User: What chemical problem does this site pose for a binder?

Expert: The target, the FeeM catalytic core domain-containing N-acyl amino acid synthase of Xanthomonas campestris pv. translucens, presents strand edges that need hydrogen-bond partners, among aromatic, aliphatic and charged side chains. A binder has to complement both backbone and side chains. All structures and outcomes here are computed, not measured.

User: The target sequence is: MFQELEAMRNQASYQFAFYMHDELVGGARLTSVGHGLTLSERLADVRALTGAQSLLEVNRLVVREDMRGTTVATDALRQCFGWVREWTIHSGLVALCQPHFVRLYQRVGARVIAAGIPAPGISTKQYSLINLIFEE

The starting 86-residue minibinder is: SKVLVYIFMSPKFLIKELKKIKKGRKKLKEFEKKSKGLNKDEKLVLLIKLTGGKAKKKVSKKIIKIVLKDLKNNPKAIDFGPRPED

Backbone model:
């Protein structure tokens, strides 16, 4: 994988770090859709499925395993989405996730817009595409 | 909530995005006034704080690398989806 593509992704992304008790417990990257930089647009027709909005892809969402079963990931996502909604032109977000993580996104108001998406050349797993459009 | 979310990004990208919205342009005007005499790290912290965000002082230039390296190298971290760099 070219380092140049990752640098381009970071230049079109908002980065977030999650802390509890001064310890790093997670992070997320939200990347602008529409520039060939996201997996959502590589693996799905995001424009057709969402109506061609100014969207961010949630990617690199990671939390420490000891946060499993807590509200940390959903609370962190709500904070990220609130800031993005308030301070950017983006109207919503998309994410690719394994089916068993769909509930995480549903808890913060997202919905599944496509399922069973293959990821050739990346993974043997199938993914769900979720979106969340910010309400005015 | 006990979790605190800190914002980390290229200052060039943040300025570009703030220019696209009216209240962002107002904050950039305030940033120009308040950032005189500040070093690069302090300027980034100020810019993030003007948008109501939280910033870590010492790691703002390397935030992406620190977050990715620390979490990527932790075998117990839960990854919630595929990554575009794969």
């Amino acid at each position: 994988m070219f380092q140049e593509l990752e640098a381009m992704r970071n230049q079109a992304s908002y980065q977030f770090a999650f802390y509890m008790h001064d310890e790093l417990v997670g992070g997320a990257r939200l990347t602008s859709v529409g520039h060939g930089l996201t997996l959502s647009e590589r693996l799905a027709d995001v424009r057709a499925l969402t109506g061609a909005q100014s969207l961010l892809e949630v990617n690199r969402l990671v939390v420490r395993e000891d946060m499993r079963g807590t509200t940390v990931a959903t609370d962190a996502l709500r904070q990220c989405f609130g800031w993005v909604r308030e301070w950017t032109i983006h109207s919503g977000l998309v994410a690719l996730c394994q089916p068993h993580f769909v509930r995480l996104y549903q808890r913060v108001g997202a919905r599944v817009i496509a399922a069973g998406i293959p990821a050739p050349g990346i993974s043997t797993k199938q993914y769900s595409l979720i979106n969340l459009i910010f309400e005015e | 909530s006990k979790v605190l979310v800190y914002i980390f990004m290229s200052p060039k990208f943040l300025i570009k995005e703030l220019k696209k919205i009216k209240k962002g342009r107002k904050k950039l005007k305030e940033f120009e006034k308040k950032s005189k005499g500040l070093n690069k790290d302090e300027k980034l912290v100020l810019l993030i704080k003007l948008t109501g965000g939280k910033a870590k002082k010492k790691v703002s230039k390397k935030i992406i690398k620190i977050v990715l390296k620390d979490l990527k190298n932790n075998p117990k971290a839960i990854d919630f989806g595929p990554r575009p760099e794969d």

The first trial is G81T, at a binder loop glycine that grazes target L96 and C97. What happens?

Expert: It ranks about the same and is not kept. Threonine meets target N59 and hydrogen-bonds to the R60 backbone, but binder L71 and P84 lose contacts, perhaps offsetting that.

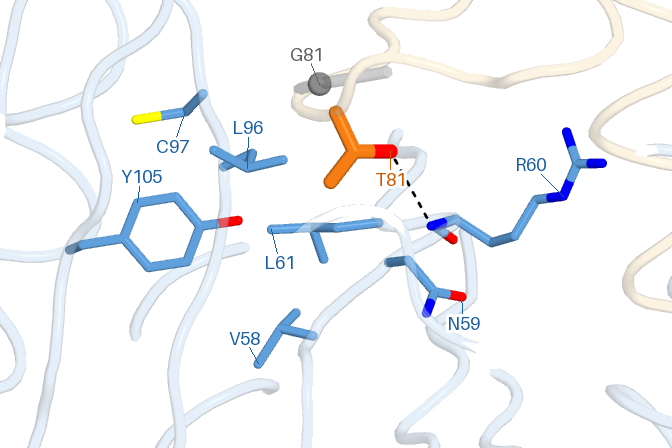
G81T near target N59 and R60, with the old side chain gray, the new one orange and target residues blue. Only one of the repeated predictions is pictured each time, with dashes for its possible hydrogen bonds; some don't hold up in repeat predictions, and the text doesn't count them.

User: What about V5G, Y6E, F8M and L50I? Binder V5, Y6 and F8 form a strand along target Q15 to Y19, with V5 also reaching A76 and Q79; L50 brushes W87.

Expert: This ranks far worse, with no reliable pose. Flexible glycine and the loss of aromatic rings may undermine the strand, though no substitution is isolated.

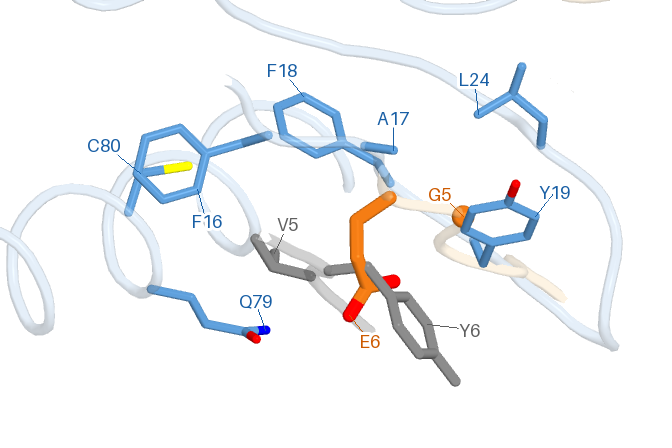
V5G and Y6E laid onto the earlier pose, near target F16, F18 and Y19.

User: And L68V, K72Y, D79H and G81T? Binder L68 touches target R60, K72 has no steady partner, D79 touches V62, and G81 grazes L96 and C97.

Expert: The variant ranks better and becomes the working design. Binder V68 eases away from target R60 while Y72 settles against it, H79 stays on V62, and T81 hydrogen-bonds to the R60 and L61 backbone. A ring plausibly suits arginine better than lysine does, but the credit belongs to the group; G81T alone makes no difference.

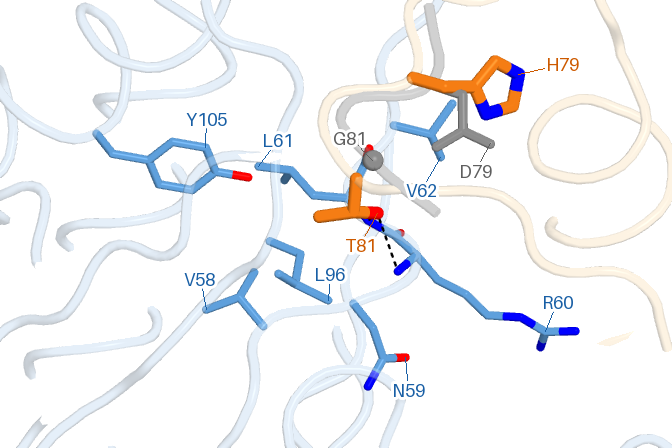
G81T and D79H near target N59, R60, L61 and V62.

User: How does I64L fare, where the binder's fourth helix only skims target Q15?

Expert: It scores above the working design and is carried forward. Leucine reaches target N10. Its shape may fit better, and it generally suits helices better than isoleucine does.

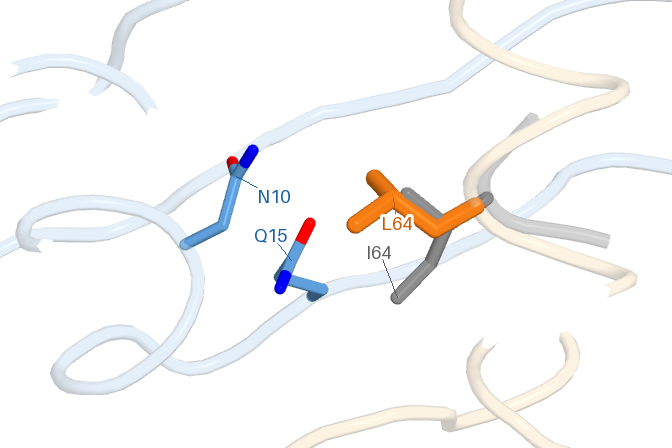
I64L beside target N10 and Q15.

User: Binder K69, on that helix, has no steady target contact. What does K69D do?

Expert: The ranking holds level, so it is not adopted. Aspartate forms a salt bridge with target R60, but binder L64 leaves N10 and V5 loses its hydrogen bond to Q79, which may cancel any benefit.

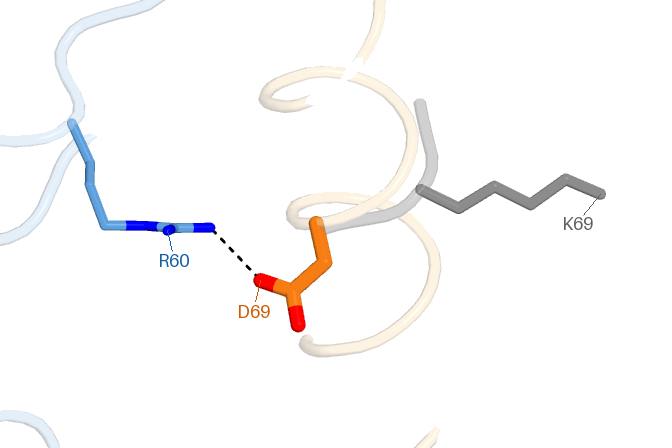
K69D near target R60, with the old binder laid onto the new pose.

User: What about E17Y? Binder E17, in the first helix, rests against target Y14 and hydrogen-bonds to it.

Expert: Predicted binding is far weaker, so E17 stays. Tyrosine lies against target T88, I89 and H90 instead, and binder M9 also loses Y14. The bulky ring probably disturbs a polar pairing that helps seat this helix.

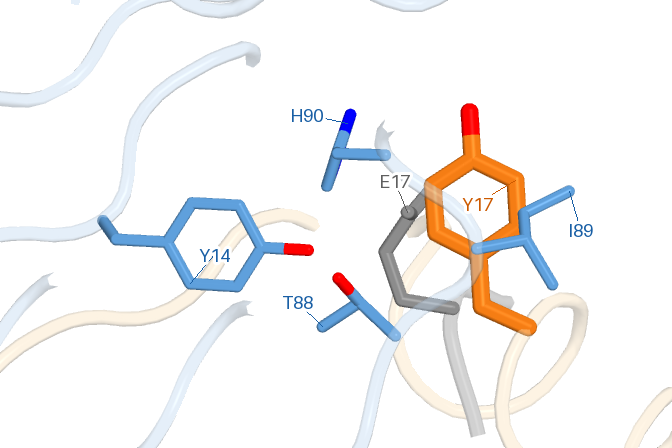
E17Y near target Y14, T88, I89 and H90, with the old binder laid onto the new pose.

User: Consider L4I, K61P, I66K and V67S. Binder L4 pairs with the backbone of target Y19, K61 has no steady partner, I66 grazes L24, and V67 sits against it.

Expert: They score alongside the working design and are not kept. Binder I4 retains the pairing, P61 and K66 have no steady contacts, and S67 just brushes target L24. Backbone bonding needs no particular side chain, which may explain the tolerance at position 4.

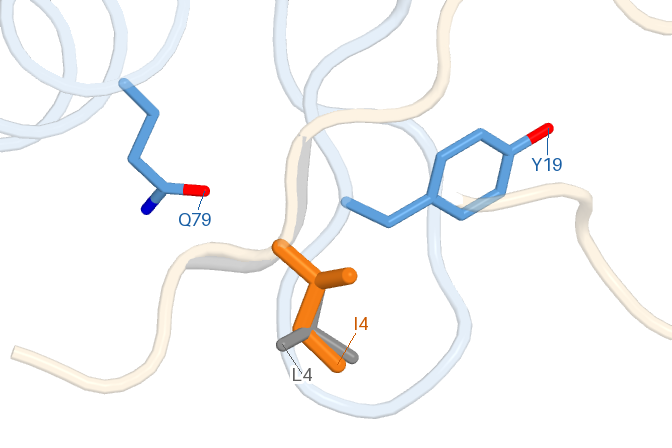
L4I near target Y19 and Q79.

User: Binder R83 sits close to the like charge of target R60. How does R83H compare?

Expert: It ranks about equally, and R83 remains. Histidine rests on target R60, and binder E85 gains a salt bridge with R9. The repulsion may cost little on a flexible loop.

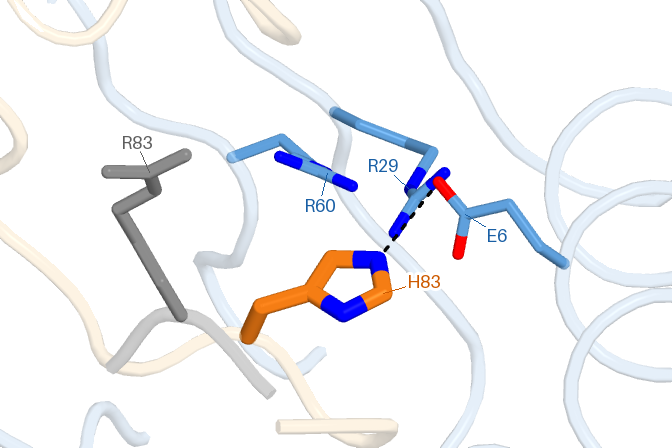
R83H near target E6, R29 and R60.

User: And D86V, at the binder's end, which lightly touches target I122, S123 and K125?

Expert: The ranking is unchanged, as is the working design. Valine meets target I122, but a mobile terminus probably gains little from that.

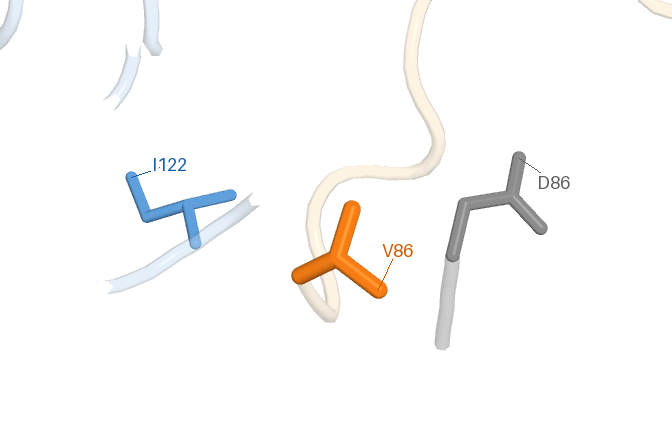
D86V beside target I122, with the old binder laid onto the new pose.

User: What does Y6L do? Binder Y6 pairs with the backbone of target A17 and lies against Y19.

Expert: It scores below the working design and is dropped. Leucine keeps both interactions, though binder V5 loses its bond to target Q79 and I78 leaves V63. A broad ring probably covers Y19 better.

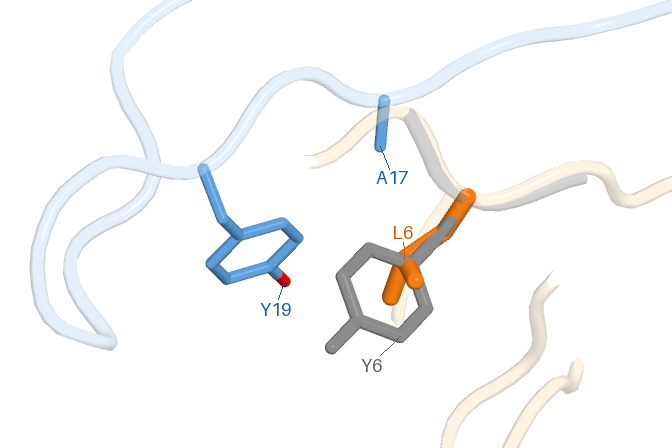
Y6L beside target A17 and Y19.

User: Take I7T, K23M, F80Y and T81I. Binder I7 contacts target F16 and W83, and K23 touches W87 and salt-bridges E86. F80 nestles among L61, V63, A73, F101 and L104, while T81 bonds to the R60 and L61 backbone.

Expert: The set ranks far worse, and no pose is trustworthy. It puts hydroxyls into greasy sites while removing a charge and a hydrogen-bonding group, any of which could be responsible.

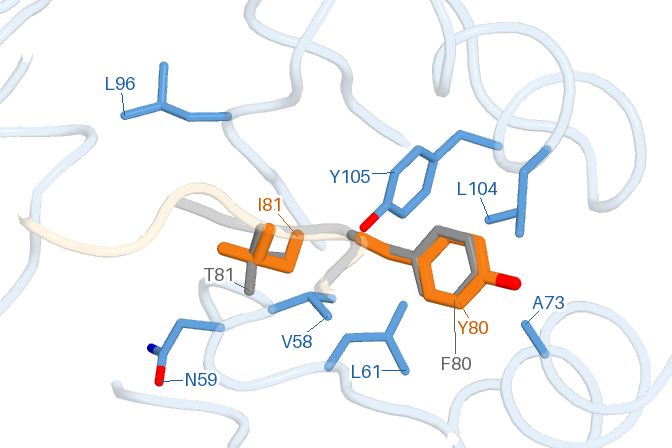
F80Y and T81I near target N59, L61, A73 and L104.

User: How about F8L, F13I, E17R and L71V? Binder F8 lies along target Q15 to A17, F13 covers A12 to Y14, E17 bonds to Y14, and L71 touches L24, G26 and V62.

Expert: This is predicted to bind more weakly and is set aside. Binder L8 and V71 keep their partners, but I13 shifts to target Q11, and R17 hydrogen-bonds to the Q11 backbone instead of Y14. A looser hold on Y14 is a plausible cause.

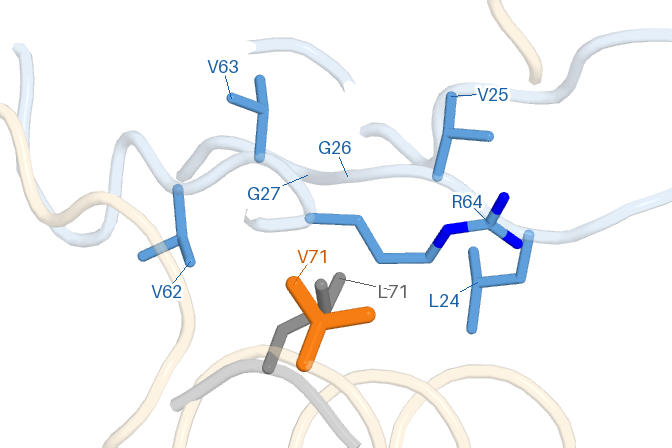
L71V near target L24, G26 and V62.

User: What of T51L, L64I, L71A and I78F? Binder T51 bonds to target W83 and W87, L64 touches N10, and L71 meets L24, G26 and V62. I78 pairs with V63 and contacts E65, R68 and F101.

Expert: They score far below the working design. Binder L51 loses target W87, I64 has no steady partner, A71 retains only G26, and F78 keeps its backbone pairing but leaves E65. Undoing I64L probably contributes, and alanine may leave a gap.

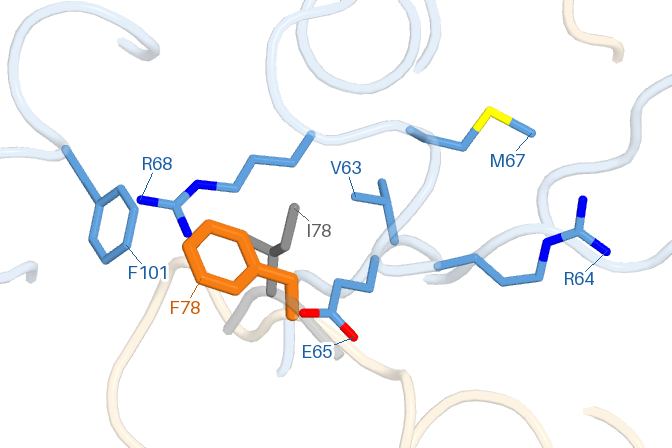
I78F near target V63, E65, R68 and F101.

User: And V3G, L18A, D70E and A77S? Binder V3 sits among target F18, M20, V72, D75 and A76. The others make glancing contacts: L18 with W87, D70 with L24, and A77 with V62, V63 and E65.

Expert: The variant ranks far worse. Binder G3 keeps only a backbone bond to target Q79, L4 unpairs from Y19, and V5 loses F18 and A76. The other new residues remain peripheral, so losing valine's anchorage is the likeliest cause, though it is not isolated.

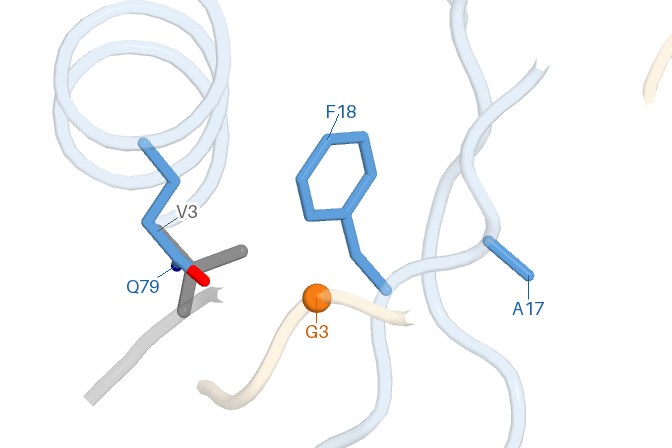
V3G near target A17, F18 and Q79, with the old binder laid onto the new pose.

User: What happens with K20L, I21R, T51L and I78H? Binder K20 touches target I89, I21 touches W87 and I89, T51 bonds to W83 and W87, and I78 pairs with V63.

Expert: The ranking stays about even, and none is adopted. Binder L20 remains on target I89, R21 bonds to the E86 and T88 backbone, L51 holds both tryptophans, and H78 keeps its pairing. These sites appear adaptable, so T51L need not explain the earlier drop.

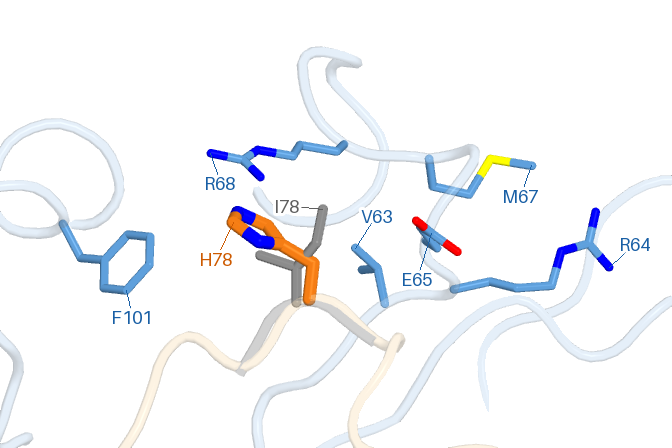
I78H near target V63, R68 and F101.

User: How do V5S, V67L, L71V and F80M compare? Binder V5 contacts target F16, F18, A76 and Q79, V67 and L71 share L24, and F80 fills the pocket by F101 and L104.

Expert: They rank on a par with the working design and are not kept. Binder S5 loses target F16 but hydrogen-bonds to the A76 backbone, while L67 and V71 keep their partners. M80 loses V63 yet still occupies the pocket, suggesting that a flexible nonpolar chain can stand in for the ring.

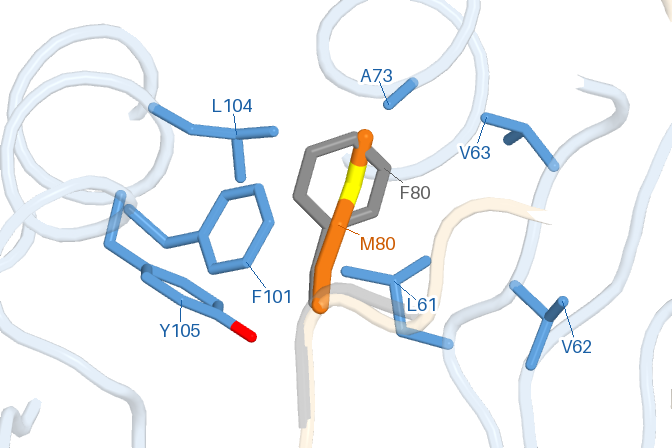
F80M near target L61, A73, F101 and L104.

User: Which design is best overall?

Expert: The one carrying I64L, L68V, K72Y, D79H and G81T. It ranks far better than the start, with a confidently predicted interface.

Its sequence is: SKVLVYIFMSPKFLIKELKKIKKGRKKLKEFEKKSKGLNKDEKLVLLIKLTGGKAKKKVSKKILKIVVKDLYNNPKAIHFTPRPED

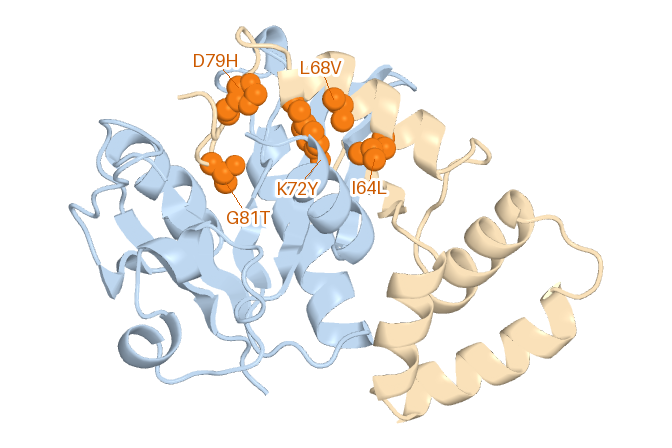
The final complex, with the target pale blue, the binder pale orange and the changed side chains as orange spheres.

User: So what does this target want from a binder?

Expert: The predictions favor backbone pairing at two edges: binder residues 4, 6 and 8 along target Y19, A17 and Q15, and binder 78 and 80 along V63 and L61. They favor an aromatic at binder 6, glutamate at 17 facing target Y14, and leucine over isoleucine at 64.

Less certainly, since the evidence comes from combined substitutions, they favor nonpolar side chains at binder 3, 7 and 71, phenylalanine or methionine at 80, and Y72 with H79, T81 and V68 around target R60 and V62.

They disfavor tyrosine at 17 and leucine at 6, along with combinations that put glycine at 3 or 5, alanine at 71, or hydroxyls at 7 and 80. Extra peripheral contacts, even salt bridges, bring no predicted gain on their own.